# Meeting a ferredoxin's greasy helix: mutations in a small binder

## How the starting design sits

The target is bacterioferritin-associated ferredoxin, a small iron–sulfur protein that helps bacteria release stored iron.

Target sequence: MIVCVCRRVSDRDIVRAVRNGSATFDDLQMETGVSTQCGRCTDCARETFAAACQQQLAGLHAVVGGGIPLRVAAG

The binder is a 72-residue minibinder.

Starting sequence: SPPPNEAEVLNFMVKDNGAIWVAYRYRGQIYAAVKKGSKLLRVPLDPDLSRRETKREFKRFIRENRDKFADQ

Computed backbone of the complex, before any changes:
Amino acid sequence: MIVCVCRRVSDRDIVRAVRNGSATFDDLQMETGVSTQCGRCTDCARETFAAACQQQLAGLHAVVGGGIPLRVAAG
Amino acid sequence: SPPPNEAEVLNFMVKDNGAIWVAYRYRGQIYAAVKKGSKLLRVPLDPDLSRRETKREFKRFIRENRDKFADQ
């Protein structure tokens, strides 16, 4: 699904960028260009980014330690 | 500020070989860590690093240790 039409950024591009180290929305914008042209997609891009980060939580807990609550940049 | 029992994930990277690399802040300390299967490495980083410097040190940690967590 296209999240940002101006930059042609898909939800799969956002997931890939998150897996490759985009741990903040600013990092995502630098890596993908998402929401850097017109800004109309910013809310959708932030929601998609948050969901992509959520998908990684189990793996992150395994590294940091079970029982420690995690906060990822997307909130 | 985050609750004192919470870790803040600063960066992470999930490799196709199953290695998961994380930079995180916990109780005033910054760590770089990696886990693949049962193999885990965790090292402290300078807690006074900026976010940009932390990302640079995290990338260096990955580069220095990726052979240890490759497809072996």

The binder lays a small sheet and its leading loop against the target. In the loop, Glu6 and Glu8 form salt bridges with the target's Arg71, while the backbone of Ala7 hydrogen-bonds to those of Pro69 and Arg71. Val9 sits on Leu70 and Val72. On strand 1, Phe12 rests against Val18, Gln56 and Leu60 of the target, and Val14 pairs by backbone with Arg19. Strand 2 offers Ile20, Val22, Tyr24 and Tyr26 to a mostly hydrophobic run from Gly59 to Ile68. At the edges, Lys35 lies over Ala62 and Val63, and Lys55 forms a salt bridge with Asp27.

Structures and binding outcomes here are all computed, and only experiments could confirm them.

## The leading loop and strand 2

What do Ala7Thr and Tyr24Phe, made together, do to binding strength? It is predicted to decrease, so the running best is still the starting design. Ala7 had its backbone bonds to Pro69 and Arg71, and Tyr24 covered Val64. The model gives no trustworthy placement for the mutant, so the contacts can't explain the drop, and the two mutations can't be separated.

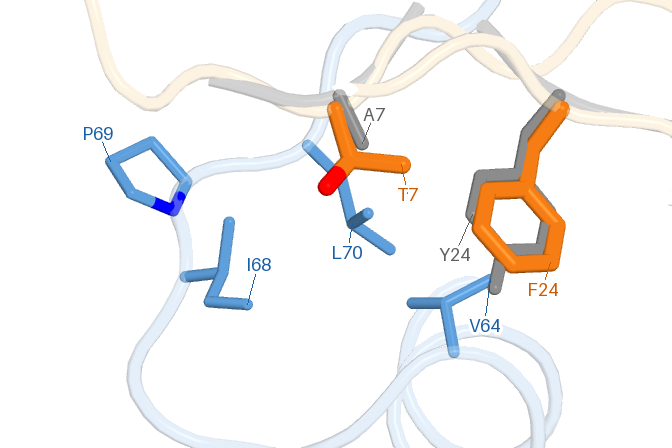
Ala7Thr and Tyr24Phe near the target's Val64, Ile68, Pro69 and Leu70, with old side chains gray, new ones orange and target residues blue. These views use one predicted model apiece and draw its polar contacts as dashes; a bond that most other predictions lack is treated as absent in the text.

Imagine a version that differs from the running best only by Glu8Asp. How would its affinity compare? The prediction is comparable affinity, and the mutation is not carried forward. Glu8 lies against Arg71 and pairs with its charge. Asp8 is shorter and loses some of that packing but keeps the salt bridge, probably because the negative charge is still there.

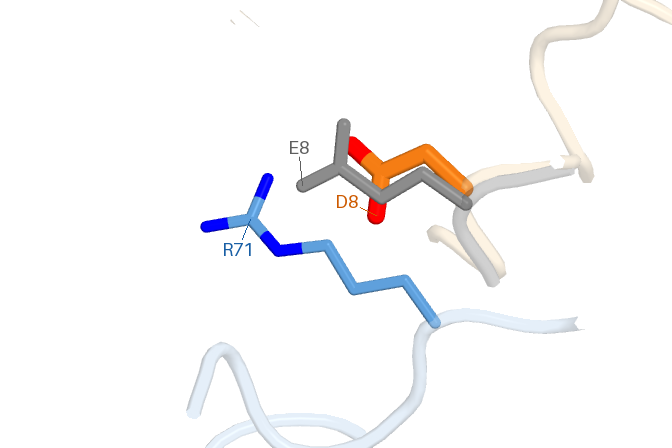
Glu8Asp beside the target's Arg71.

## Strand 1 and its neighbors

Does Phe12His help or hurt? It hurts, by the model's estimate, and the running best stands. Phe12 lies on Val18, Gln56 and Leu60. His12 keeps Gln56 and Leu60, reaches Gly21, and adds hydrogen bonds to Gln56 and to the backbones of Val18 and Gly21. Elsewhere, the loop picks up contacts with Ala73, but Lys55 loses its salt bridge with Asp27. The extra hydrogen bonds don't pay off, perhaps because histidine is more polar than this partly greasy spot favors.

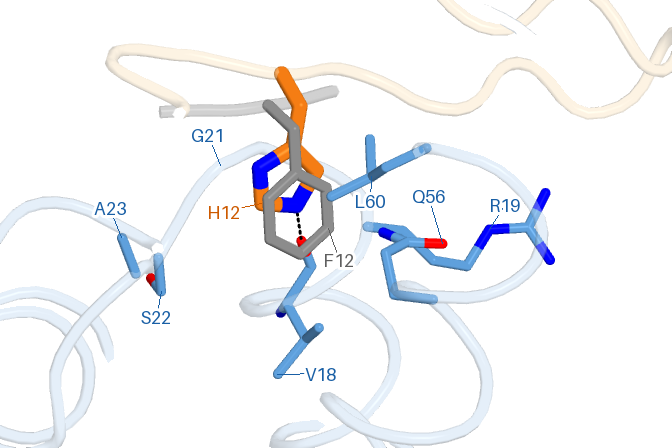
Phe12His among the target's Val18, Gly21, Gln56 and Leu60.

What's the verdict on Glu8Asp combined with Leu40Ile? Indifferent: no real change in binding is expected, and the running best remains. Asp8 again holds its salt bridge with Arg71. Leu40, on strand 4, only grazes Val63, and Ile40 does little more, brushing Ala62 and Val63. Glu6 loses its packing on Leu70, at no visible cost. Leucine and isoleucine are similar in size and greasiness, which probably explains the quiet result at this marginal contact.

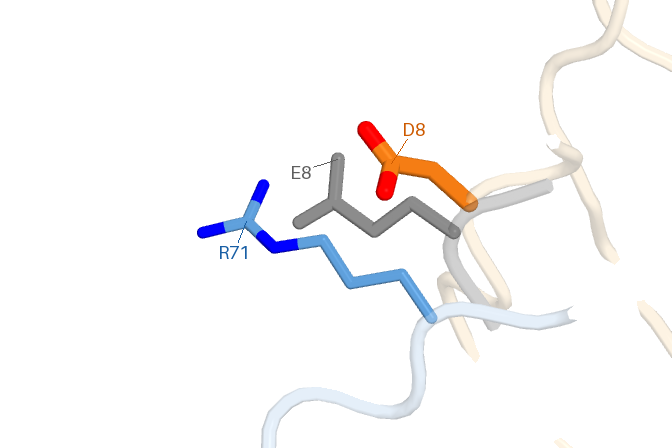
Glu8Asp, from the mutant that also carries Leu40Ile, beside the target's Arg71.

Would Met13Glu plus Tyr24Arg disrupt binding? Yes, and severely, according to the prediction; neither mutation is kept. Met13 makes only light contact with Arg19 and Asn20, whereas Tyr24 packs against Val64. The mutant has no reliable modelled pose. Placing a charged arginine opposite Val64 may be part of the trouble, but the pair doesn't show which mutation matters more.

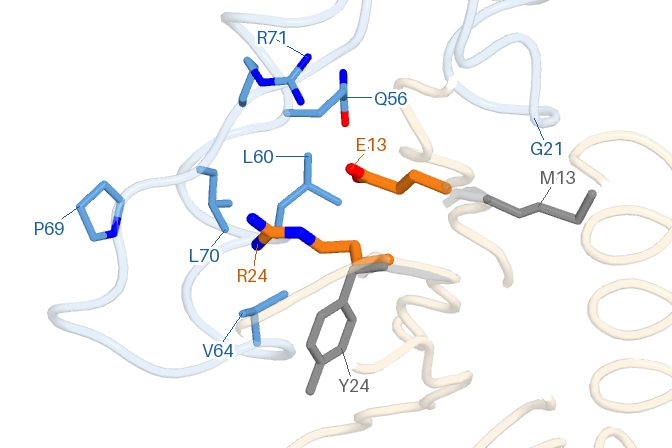
Met13Glu and Tyr24Arg, laid onto the earlier design's pose, near the target's Gly21, Leu60, Val64 and Arg71.

What outcome should we expect from Phe12Met? Probably improved binding, so this mutant becomes the running best. Met12 covers the same three residues as Phe12 did: Val18, Gln56 and Leu60. Nearby, Val9 gains contact with Leu60 while Glu6 gives up Leu70. Methionine keeps the site hydrophobic without an aromatic ring, though the contacts don't show why that should be better.

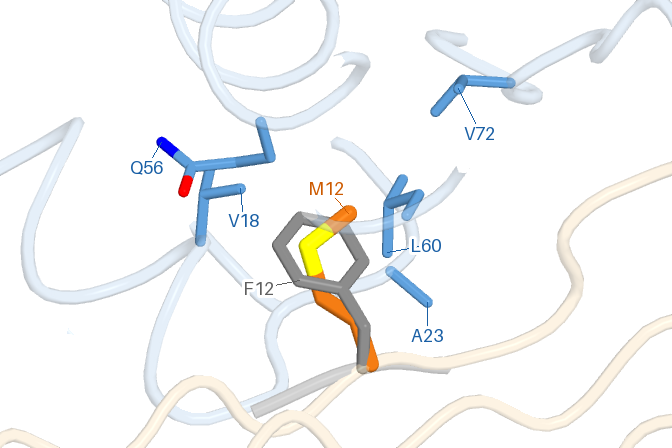
Phe12Met over the target's Val18, Gln56 and Leu60.

## The loop, strand 1 and the turn beyond

How does Ala7Glu, now made on the Met12 background, change binding strength? It is predicted to fall sharply, and the running best is unchanged. Ala7 is a small residue whose backbone bonds to Pro69 and Arg71. With glutamate there, the model can't settle on a dependable pose. The much larger side chain may simply not fit so close to the target.

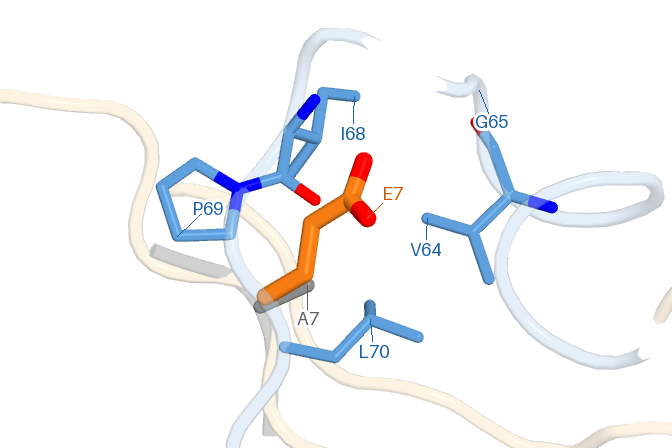
Ala7Glu, laid onto the earlier design's pose, near the target's Val64, Ile68, Pro69 and Leu70.

Picture the running best with Met13Val as its only difference. Would its affinity be higher or lower? Neither: it is modelled as roughly unchanged, and Met13 stays. Met13 packs on Asn20, while the smaller Val13 only skims Arg19, Asn20 and Gly21. The lost packing seems to count for little at this position.

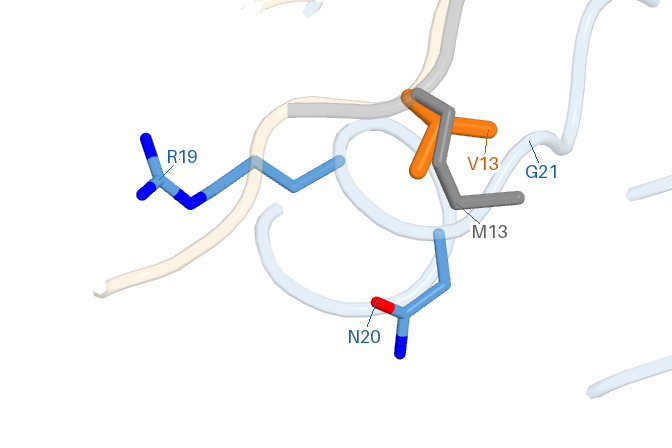
Met13Val beside the target's Arg19, Asn20 and Gly21.

Do Glu8Leu and Asp16Glu, taken together, help or hurt? They hurt badly in the prediction, and both are dropped. Glu8 had its salt bridge with Arg71, and Asp16, in the turn after strand 1, just reached Arg19. No confident placement emerges for the mutant, so its contacts offer no explanation, and the blame can't be divided.

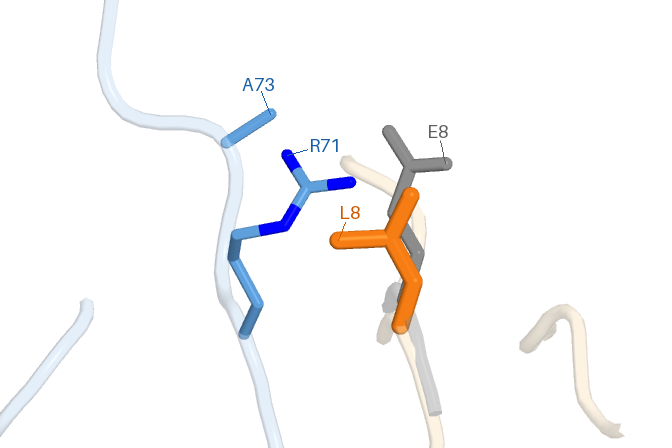
Glu8Leu, laid onto the earlier design's pose, near the target's Arg71 and Ala73.

## Strands 2, 3 and 4

What's the verdict on Tyr24Gln with Arg42Asp? Unfavorable: much weaker binding is predicted, and the running best holds. Tyr24 covers Val64, and the side chain of Arg42, on strand 4, hydrogen-bonds to the backbone of Val63. The mutant's pose is too uncertain to read. One mutation removes an aromatic ring and the other reverses a charge, so either could contribute.

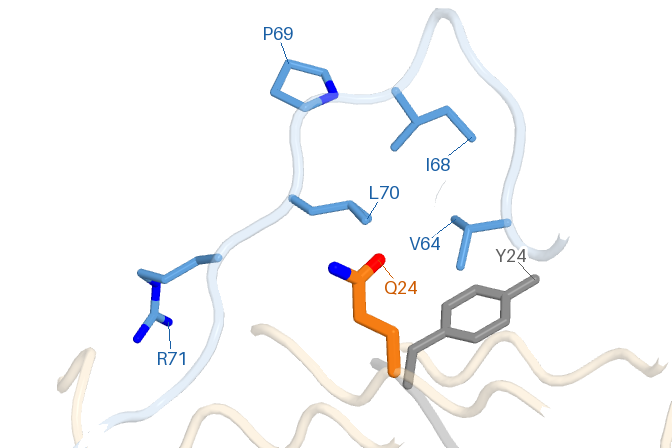
Tyr24Gln, laid onto the earlier design's pose, near the target's Val64, Ile68 and Leu70.

Would Tyr26Phe and Arg42Lys disrupt binding? No, it looks undisturbed in the model, though the pair isn't adopted. Phe26 stays packed on Ile68, as Tyr26 was, which suggests that the aromatic ring matters more than the hydroxyl. Lys42 has no lasting contact with the target, so the hydrogen bond from Arg42 appears dispensable here, unless the two effects cancel.

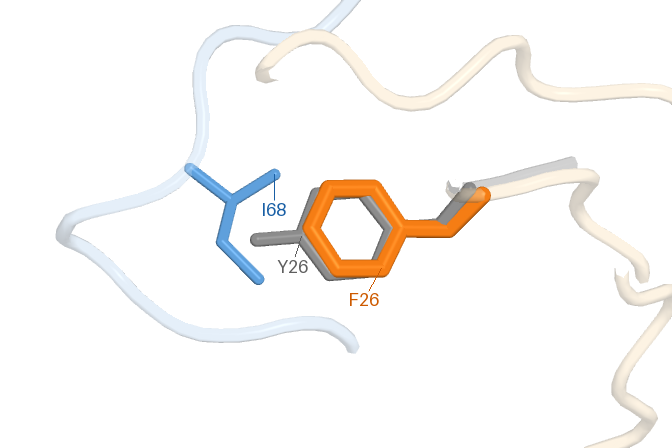
Tyr26Phe against the target's Ile68.

What should we expect of Val22Ser together with Lys35Arg? Probably greatly diminished binding, and the running best stays put. Val22 packs on Leu60 and Val63, while Lys35 lies over Ala62 and Val63. The mutant yields no pose worth trusting. Serine is smaller and more polar than valine, a poor match for Leu60 and Val63, but this pair alone can't rule out a cost from Arg35.

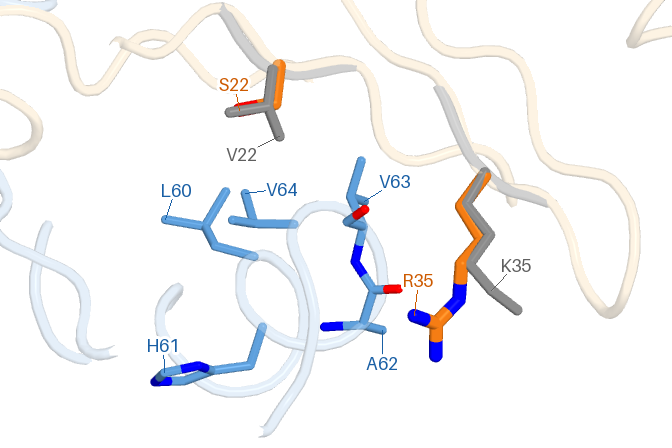
Val22Ser and Lys35Arg, laid onto the earlier design's pose, near the target's Leu60, Ala62 and Val63.

## The sheet against the helix

What is the impact of Val14Thr and Arg42Lys on binding strength? A large decrease is predicted, so neither is carried forward. Thr14 keeps the backbone bond to Arg19 and gains a hydrogen bond to Gln56, but loses Val14's packing on Arg19. Lys42 again lacks a steady contact, Met12 gains Cys53, and Val9 loses Val72. The contacts look too mild to explain so large a drop.

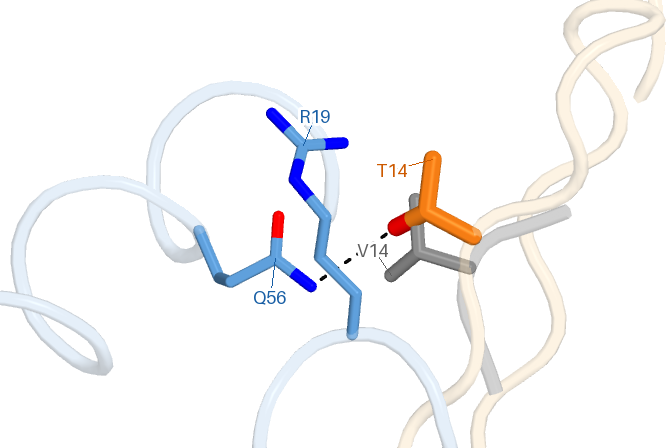
Val14Thr beside the target's Arg19 and Gln56.

If Val22Asn were the only change to the running best, how would affinity compare? Far lower, by the computed estimate, and Val22 is retained. Its packing on Leu60 and Val63 gives way to a mutant without a credible pose. Asparagine is polar where both neighbors are hydrophobic, a likely reason for the loss. Since this mutation stands alone, the result can be assigned to position 22.

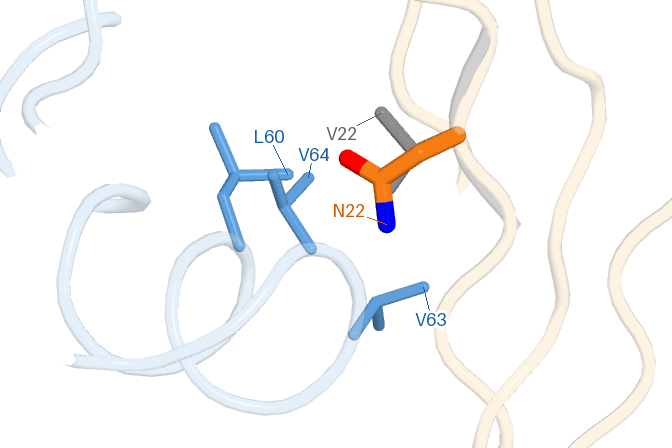
Val22Asn, laid onto the earlier design's pose, near the target's Leu60, Val63 and Val64.

Does Ile20Thr help or hurt? It is expected to hurt a great deal, and Ile20 remains. Ile20 packs on Gly59 and Val63, but the model can't place the mutant with confidence. Threonine is smaller and more polar than isoleucine, so it probably offers this helix less hydrophobic cover.

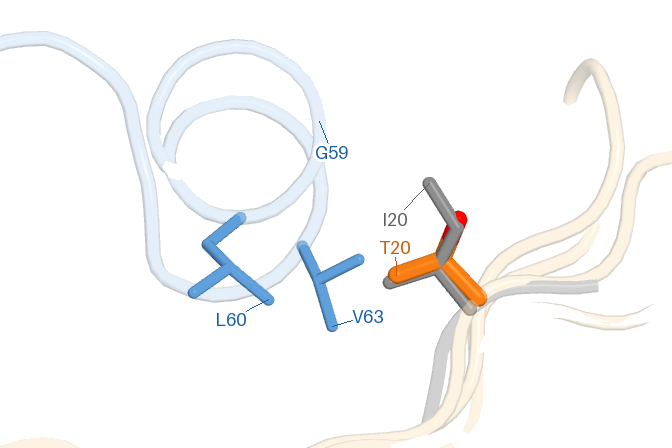
Ile20Thr near the target's Gly59, Leu60 and Val63.

What's the verdict on Met12Phe with Arg42Tyr? Unfavorable: binding is predicted to be far weaker, and the running best keeps Met12 and Arg42. Phe12 returns to Val18, Gln56 and Leu60. Tyr42 still hydrogen-bonds to the backbone of Val63 and even packs on that residue. On contacts alone the mutant looks sound, so they don't explain its fall, and the pair leaves the cause open.

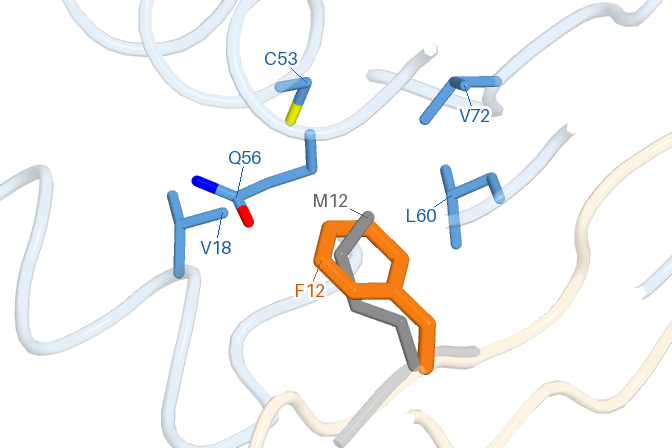
Met12Phe over the target's Val18, Gln56 and Leu60.

## The loop and strand 1 again

Would Glu8Pro and Asp16Pro disrupt binding? No, the model has them enhancing it, and the double mutant becomes the running best. Pro8 gives up the salt bridge and only grazes Arg71, while Pro16 has no steady contact. Arg42 adds a hydrogen bond to the backbone of Val64, and Lys35 loses Ala62. The salt bridge from position 8 is evidently not essential in the model, but the contacts don't reveal where the gain comes from or how the prolines share it.

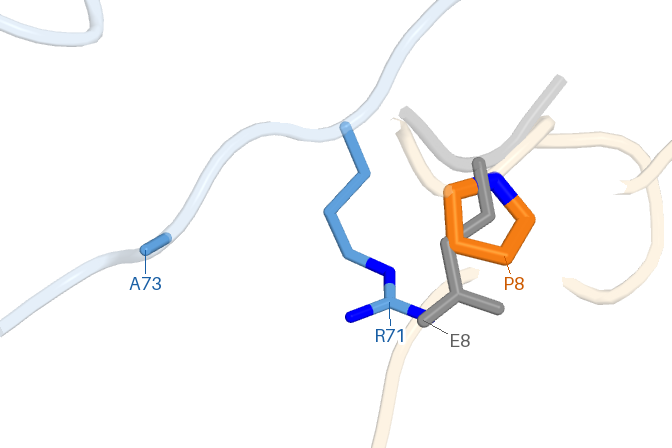
Glu8Pro near the target's Arg71 and Ala73.

What is the expected outcome of Val14Thr on its own, in this proline-bearing background? Probably much weaker binding, so Val14 stays. Val14 pairs with Arg19's backbone and packs on that residue; the mutant has no reliable pose. With no partner mutation, the loss belongs to position 14. Threonine is close to valine in size but more polar, which may be what this position doesn't tolerate.

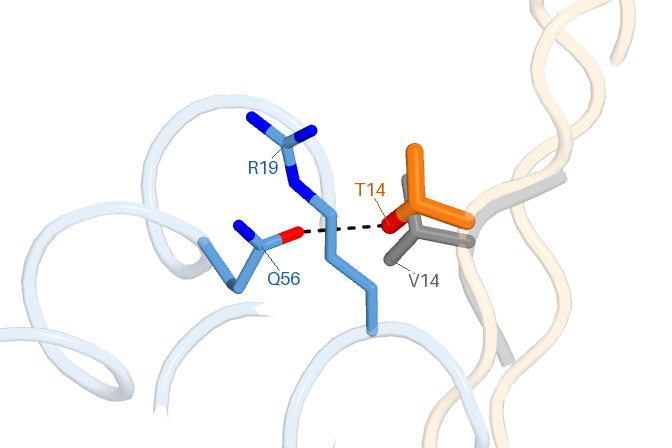
Val14Thr near the target's Arg19 and Gln56.

## The final design

The overall best is the starting design with Phe12Met, Glu8Pro and Asp16Pro, and it is predicted to bind far more strongly than the start.

Final sequence: SPPPNEAPVLNMMVKPNGAIWVAYRYRGQIYAAVKKGSKLLRVPLDPDLSRRETKREFKRFIRENRDKFADQ

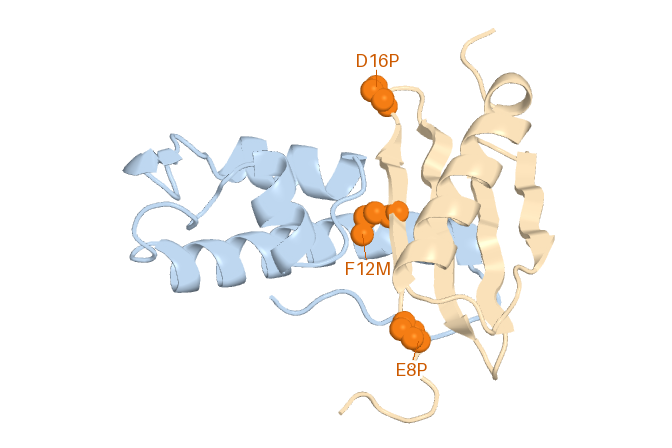
The whole final complex, with the target pale blue, the binder pale orange, and side chains that differ from the start shown as orange spheres.

## What this target wants from a binder

The predictions favor a hydrophobic sheet laid over the target's Val18, Leu60, Val63 and Val64. Positions 20 and 22 carry much of it and call for greasy side chains such as isoleucine and valine: threonine at 20 and asparagine at 22 are each costly alone. Position 14 favors valine over threonine, even when threonine gains a hydrogen bond. Position 12 does best with methionine, ahead of phenylalanine and histidine.

Position 7 should probably stay small, since glutamate alone is very costly there; threonine was tried only alongside another mutation. An aromatic residue looks sensible at 26, where phenylalanine replaces tyrosine in a neutral pair. Tyrosine is the safe choice at 24, although every replacement there came with a second mutation.

Other positions are more forgiving. Aspartate serves as well as glutamate at 8, and proline does better in combination with proline at 16. Valine is tolerated at 13. Lysine at 42 passes in one pair, while aspartate and tyrosine appear only in pairs that fare badly.

The main thing to avoid is polarity where the sheet meets the hydrophobic helix. A new hydrogen bond there, as with His12 or Thr14, doesn't make up for a lost greasy side chain in these predictions.